Q: The target is an AcrR family transcriptional regulator from Actinomycetes: MPGRPRDPALDAAILRATFEFVEEEGYRRLSIEGIAARSGVHKQAIYRRYRSKGELVLAALGRFAAERLPTPDTGSLRDDLVTLLTATFAAQRGASGQLNRALAVEALQDERFAARLWTELIEPRRAVVRAMIDRAAERGEITGANPDFFVDLVYGPMWYRLLFDIPALDDSYAARLADTVLAAARGPRTA

The starting minibinder is: MSEDDLFDALLEAAIDAGVIDDRDDDESFERAVEIIREMQAIYDRYGGDPERFAEEMRRLFEKHR

Predicted complex (target, then binder):
Amino acid sequence: MPGRPRDPALDAAILRATFEFVEEEGYRRLSIEGIAARSGVHKQAIYRRYRSKGELVLAALGRFAAERLPTPDTGSLRDDLVTLLTATFAAQRGASGQLNRALAVEALQDERFAARLWTELIEPRRAVVRAMIDRAAERGEITGANPDFFVDLVYGPMWYRLLFDIPALDDSYAARLADTVLAAARGPRTA
Amino acid sequence: MSEDDLFDALLEAAIDAGVIDDRDDDESFERAVEIIREMQAIYDRYGGDPERFAEEMRRLFEKHR
Repeated sequence: MPGRPRDPALDAAILRATFEFVEEEGYRRLSIEGIAARSGVHKQAIYRRYRSKGELVLAALGRFAAERLPTPDTGSLRDDLVTLLTATFAAQRGASGQLNRALAVEALQDERFAARLWTELIEPRRAVVRAMIDRAAERGEITGANPDFFVDLVYGPMWYRLLFDIPALDDSYAARLADTVLAAARGPRTA
Repeated sequence: MSEDDLFDALLEAAIDAGVIDDRDDDESFERAVEIIREMQAIYDRYGGDPERFAEEMRRLFEKHR
């Protein structure tokens, strides 16, 4: 057994306070002292757990995605995509969107951080969609060629609008995107 | 002394020495964590030798001024 194990409740309190702070005050005002005040933990506990604000934000967003975003498996690729994209886009209209933009800025300036962002947040979300596409191909619902390309089509428009602050990532956009991806995945690759 | 108590003591020492800034910004945060981890490494290696520990800490603080 390790010595004194890390307190999971303390981690959860810090990350919840981070997300709530961004929802209420905005990312630009996010501060370690503000998180400490909101969570009731001492600033030192935050320093012990996270090496940078970027690490903290990545952990907070990763926790949110794992706890709140769906991983649907309904037997219909359309229904799965609409469910996933509707929830994902709703999240981007709040703190998740602000945090994702902040992480993207950090990643552009720091290759090591970019690799962590990919491994810890982006690729796990892509894996959920890849699994949906693979299951749909197995069911014969789509042709099944080149799943990574279709995963790019699912998330690419979201990142484009998010990074340039283009409204709206709403339910209508999610539905149209899901229908477009499905149509492309069902058709011959000549289109 | 717990690892948390050691971390806190080293942080206070670094602030008192003027080596790290207690400002609430991203650069200060990263710098503080980096310096404290170097101090922990010195403590792990030389904690049983007070004179060597003090000399290594002085050298570290000079390095980061």

A: Every structure and outcome here is a model's prediction, not a measurement.

Q: The first swap is Asp24Glu, in a binder loop. The starting design has no reliable pose, so Asp24 has no defined contacts. Would this mutant lose grip on the target?

A: No, its predicted grip tightens greatly, and it becomes the working design. Glu24 rests against target Ser31 and hydrogen-bonds to the backbone of target Ile32. Its extra reach may help anchor the loop.

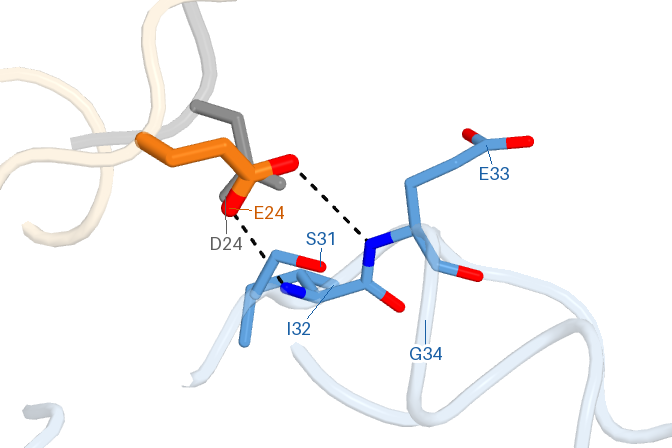
Asp24Glu near target Ser31, Ile32 and Glu33, with the old side chain gray, the new one orange and target residues blue. In every panel, a dashed line is a polar contact in that particular model; the text goes by what most predictions agree on, which may be fewer bonds.

Q: In binder helix 2, Glu30 grazes target Arg51 and Ser52, while Arg37 lies against that same arginine. Does Glu30Gln/Arg37Val give better affinity than the working design has?

A: No, poorer predicted affinity. Gln30 keeps the faint contacts, Val37 only brushes target Met1, and binder Asp4 loses its salt bridge to target Arg48. Arg37's packing may outweigh the charge repulsion, though neither swap is isolated.

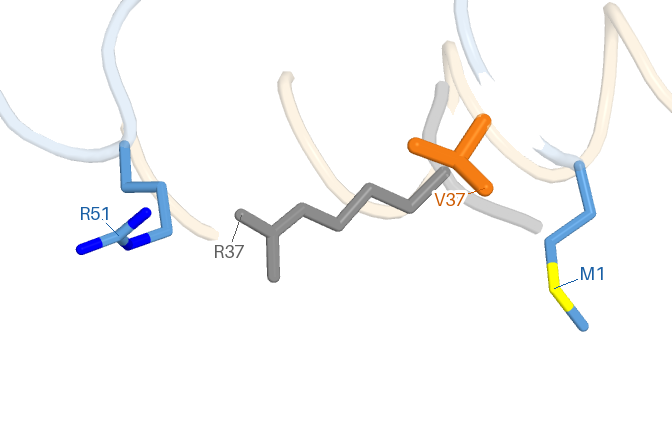
Arg37Val with target Met1 and Arg51.

Q: Phe7, in binder helix 1, leans on target Gln44. True or false: Phe7Glu binds less tightly than the working design.

A: True, it is predicted to bind far less tightly. No reliable pose emerges, suggesting that a carboxylate cannot replace the ring's packing.

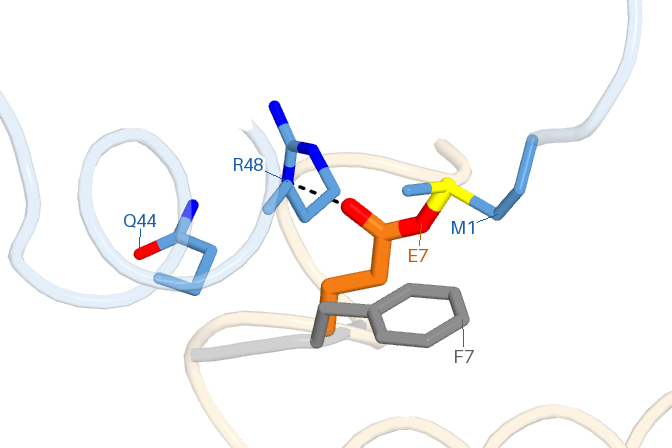
Phe7Glu with target Gln44 and Arg48.

Q: In binder helix 2, Ile36 touches target Gln44, Tyr47 and Arg48, and binder Gln40 hydrogen-bonds to that arginine. Will the target be bound less tightly after Ile36Met/Gln40Glu?

A: No, more tightly in the prediction, so both swaps join the working design. Met36 contacts target Gln44 and Arg48, Glu40 forms salt bridges with target Arg6 and Arg48, and binder Phe7 now reaches Arg48 too. Charge pairing plausibly helps, but either swap could be responsible.

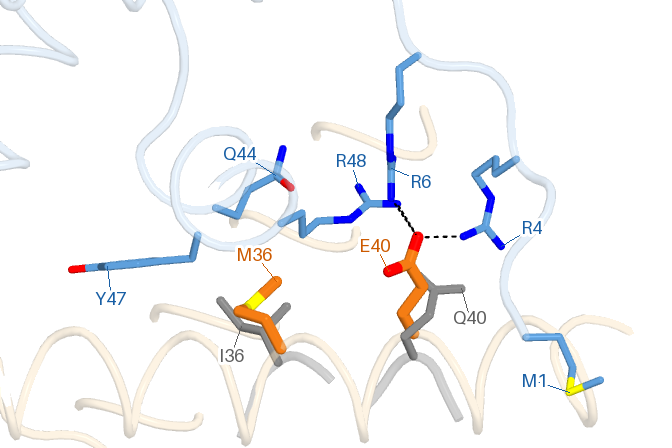
Ile36Met/Gln40Glu with target Arg6, Gln44, Tyr47 and Arg48.

Q: Binder Phe7 now rests on target Gln44 and Arg48. Does the Phe7Ile mutant lose affinity?

A: Yes, much predicted affinity is lost. Ile7 retains only Gln44, and binder Glu3 loses its salt bridge to target Arg48, although other bridges form. A shorter, branched side chain probably cannot span the same surface.

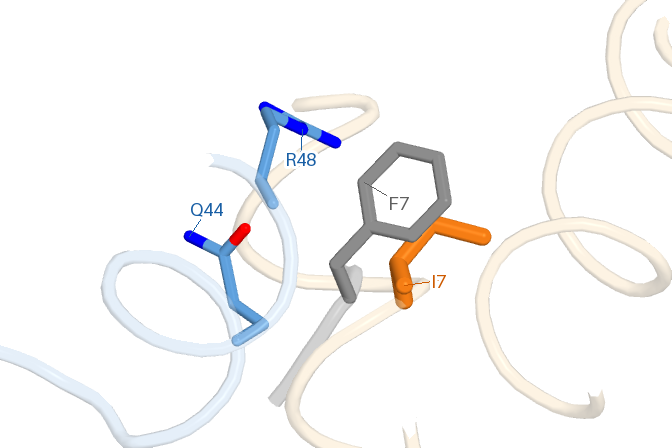
Phe7Ile with target Gln44 and Arg48.

Q: Phe29, in binder helix 2, nestles among target Ile32, Tyr47, Tyr50, Arg51, Ser52 and Lys53. Is Phe29Met a gain or a loss for binding?

A: Seemingly a large loss, as modelled. Met29 gives up target Tyr50 and Lys53, perhaps because a flexible chain fills this site less fully than a flat ring.

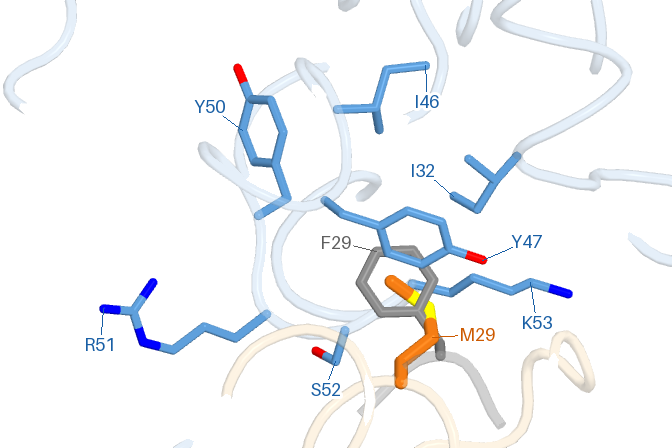
Phe29Met with target Ile32, Tyr47, Tyr50 and Lys53.

Q: Leu11, in binder helix 1, touches target Lys43, Gln44 and Tyr47. Would Leu11Tyr loosen the grip?

A: No, the computed grip tightens, and Tyr11 enters the working design. It touches the same residues, possibly covering them better with its ring. Binder Asp8 takes over from Asp4 in hydrogen-bonding to target Gln44, while Asp4 gains a salt bridge to target Arg48.

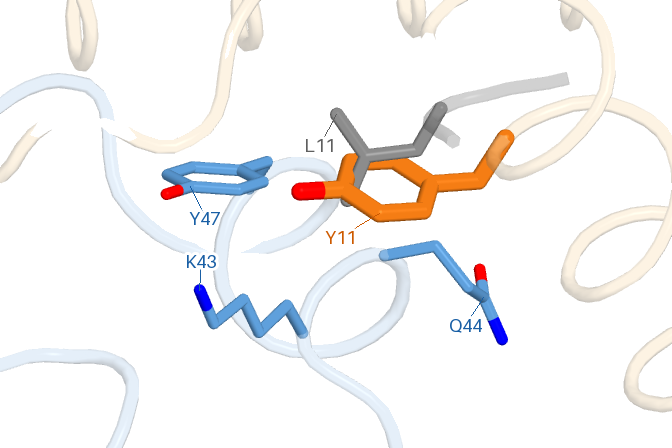
Leu11Tyr with target Lys43, Gln44 and Tyr47.

Q: Binder Phe29 now contacts target Ile32, Tyr47, Arg51, Ser52 and Lys53. Does Phe29Ser improve on the working design's affinity?

A: No, predicted affinity is far poorer. Ser29 merely grazes target Tyr47, and binder Tyr11 loses target Lys43. Small, polar serine likely leaves the site mostly empty.

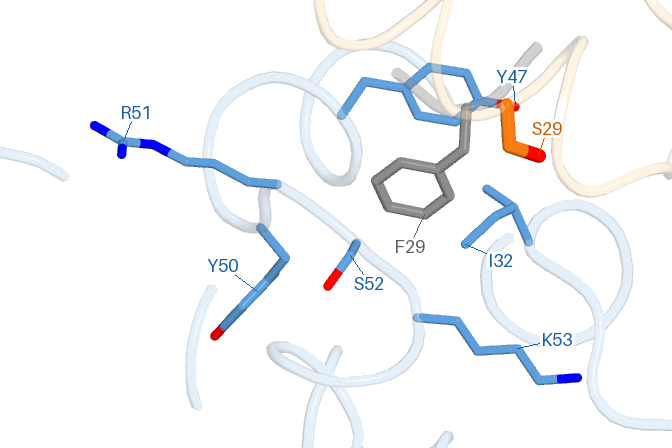
Phe29Ser with target Ile32, Tyr47 and Arg51.

Q: Binder Phe7 lies on target Gln44 and Arg48, and binder Glu40 now pairs with target Arg4, Arg6 and Arg48. True or false: Phe7Tyr/Glu40Leu binds less tightly.

A: True, modelled binding is far weaker, with no dependable pose. Leucine cannot form salt bridges, and tyrosine's hydroxyl may fit poorly, but their effects cannot be separated.

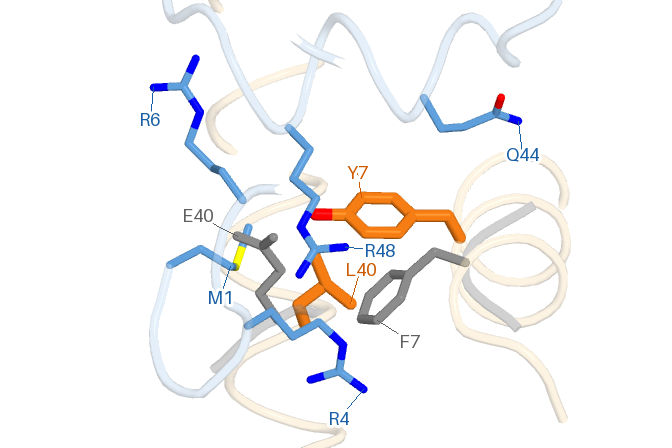
Phe7Tyr/Glu40Leu with target Arg4, Arg6, Gln44 and Arg48.

Q: Glu3, in binder helix 1, forms salt bridges with target Arg4 and Arg48. Binder Glu24 hydrogen-bonds to the backbone of target Ile32 and Glu33. Will the target be held less tightly after Glu3Gln/Glu24Thr?

A: Yes, far less tightly, by prediction. Gln3 only skims both arginines, and Thr24 hydrogen-bonds to target Leu30 and Lys53 instead. Lost charge pairing, altered loop anchoring or both may be responsible.

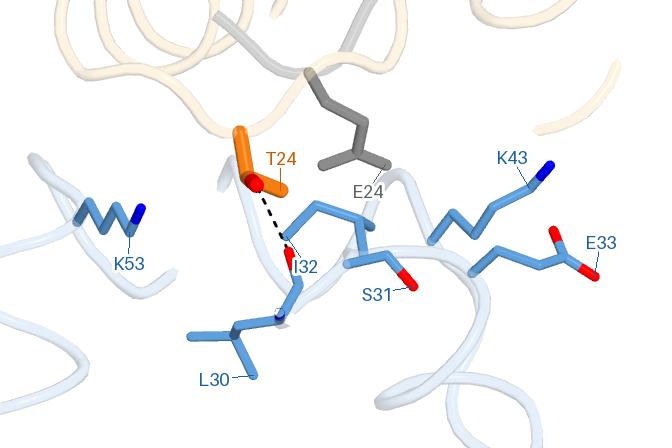
Glu24Thr with target Leu30, Ile32, Glu33 and Lys53.

Q: Binder Glu30 brushes target Arg51, while binder Glu40 pairs with target Arg4, Arg6 and Arg48. Does Glu30Asp/Glu40Lys lose affinity?

A: Yes, computed affinity falls sharply, and no reliable pose remains. Lysine is probably repelled by those arginines, though Asp30 may contribute.

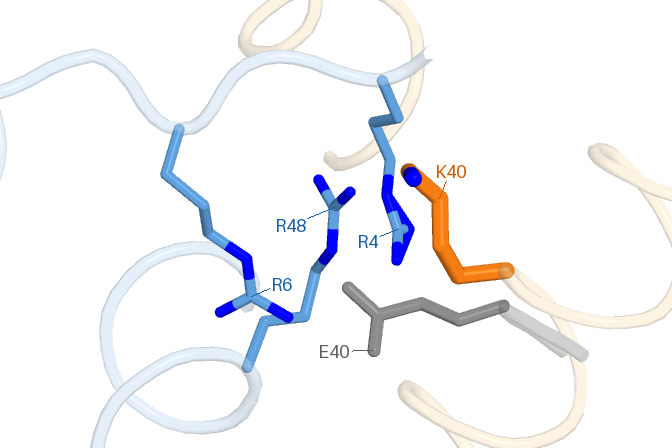
Glu40Lys with target Arg4, Arg6 and Arg48, the mutant overlaid on the earlier design's pose.

Q: Phe7Ala removes the binder ring lying on target Gln44 and Arg48. Is that a gain or a loss?

A: Seemingly a large loss in predicted binding. Ala7 touches only Gln44, and salt bridges vanish between binder Asp4 and target Arg48 and between binder Glu40 and target Arg6. The ring may help organize this charged network.

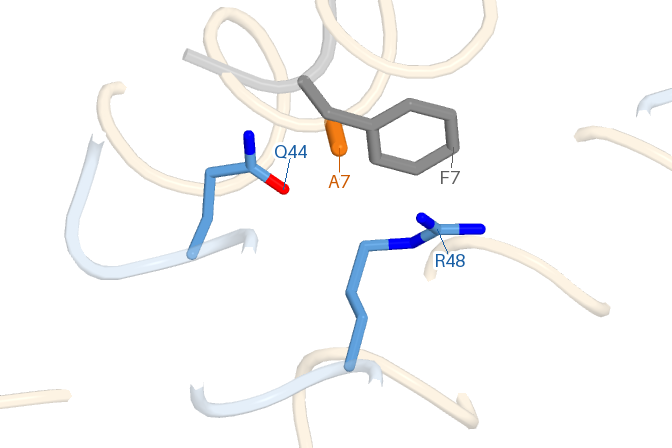
Phe7Ala with target Gln44 and Arg48.

Q: Binder Glu3 pairs with target Arg4 and Arg48, and binder Glu24 holds the backbone of target Ile32 and Glu33. Would Glu3Tyr/Glu24Asp lose grip?

A: Yes, its expected grip loosens. Tyr3 touches both arginines and hydrogen-bonds to Arg4, but cannot form salt bridges. Asp24 keeps the bond to Ile32 and misses Glu33, perhaps for lack of reach. Either swap could explain the loss.

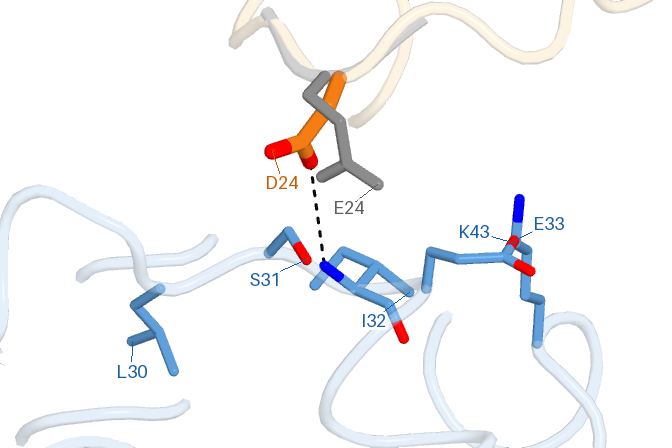
Glu24Asp with target Ser31, Ile32 and Glu33.

Q: In binder helix 2, Val33 sits against target Tyr47 and Arg51, and binder Asp44 pairs with target Arg4. Does Val33Ile/Asp44Leu give better affinity?

A: No, much poorer modelled affinity. The pose shifts: Ile33 adds target Ser52, Leu44 trades the salt bridge for contact with target Pro2, and binder Asp8 and Tyr11 lose their hold on target Gln44. Added bulk or lost charge may displace the binder.

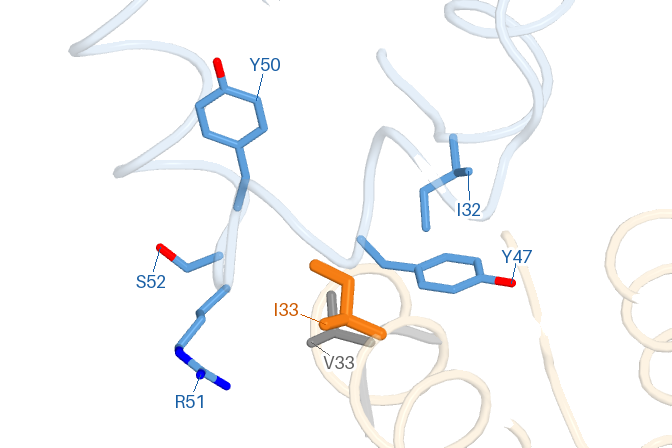
Val33Ile with target Tyr47, Arg51 and Ser52, the old binder overlaid on the new pose.

Q: Binder Glu24 holds the target backbone at Ile32 and Glu33, and binder Asp44 pairs with target Arg4. True or false: Glu24Arg/Asp44Trp binds less tightly.

A: True, predicted binding is far weaker. The binder shifts, Arg24 finds no lasting contact, and Trp44 lies against target Met1. Removing both acidic anchors probably suits this basic surface poorly, though each swap's share is unknown.

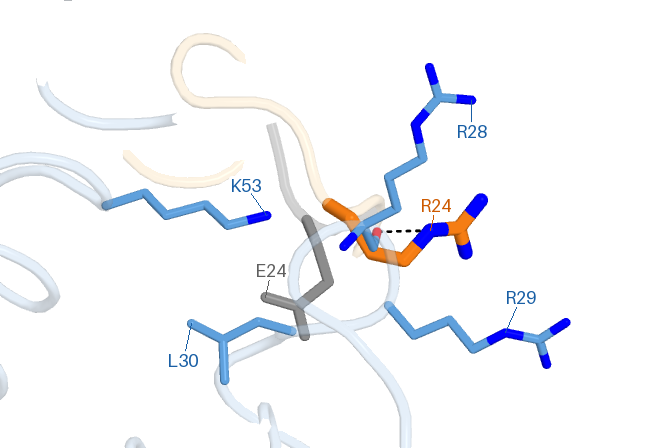
Glu24Arg with target Arg28, Arg29, Leu30 and Lys53, the old binder overlaid on the new pose.

Q: Which design is best overall?

A: The working design carrying Leu11Tyr/Asp24Glu/Ile36Met/Gln40Glu, predicted to bind far better than the start, with a confidently modelled interface: MSEDDLFDALYEAAIDAGVIDDREDDESFERAVEIMREMEAIYDRYGGDPERFAEEMRRLFEKHR

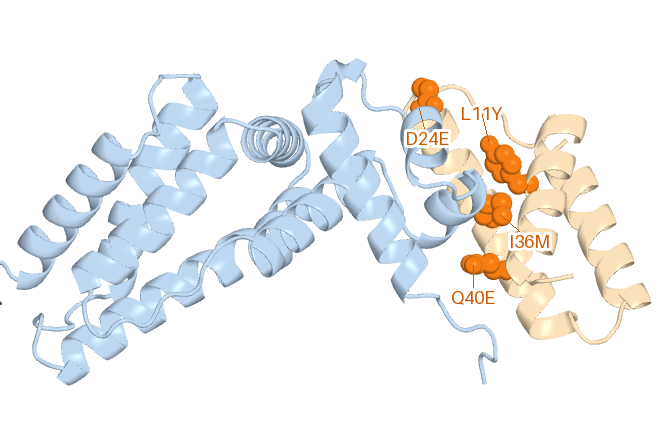
The final complex, with the target pale blue, the binder pale orange and side chains that differ from the start as orange spheres.

Q: What does this target want from a binder?

A: The predictions favor acidic side chains at binder positions 3, 4, 40 and 44, facing the cluster of target Arg4, Arg6 and Arg48, though that evidence comes from contacts and combined swaps. They also favor glutamate at binder position 24, reaching the target backbone at Ile32 and Glu33.

For packing, they favor aromatic rings: binder Phe7 on target Gln44 and Arg48, binder Tyr11 across target Lys43, Gln44 and Tyr47, and binder Phe29 among target Ile32, Tyr47 and Arg51 through Lys53, with binder Val33 and Met36 alongside. They argue against replacing either phenylalanine with a smaller or nonaromatic residue, and against making the acidic anchors neutral or positive.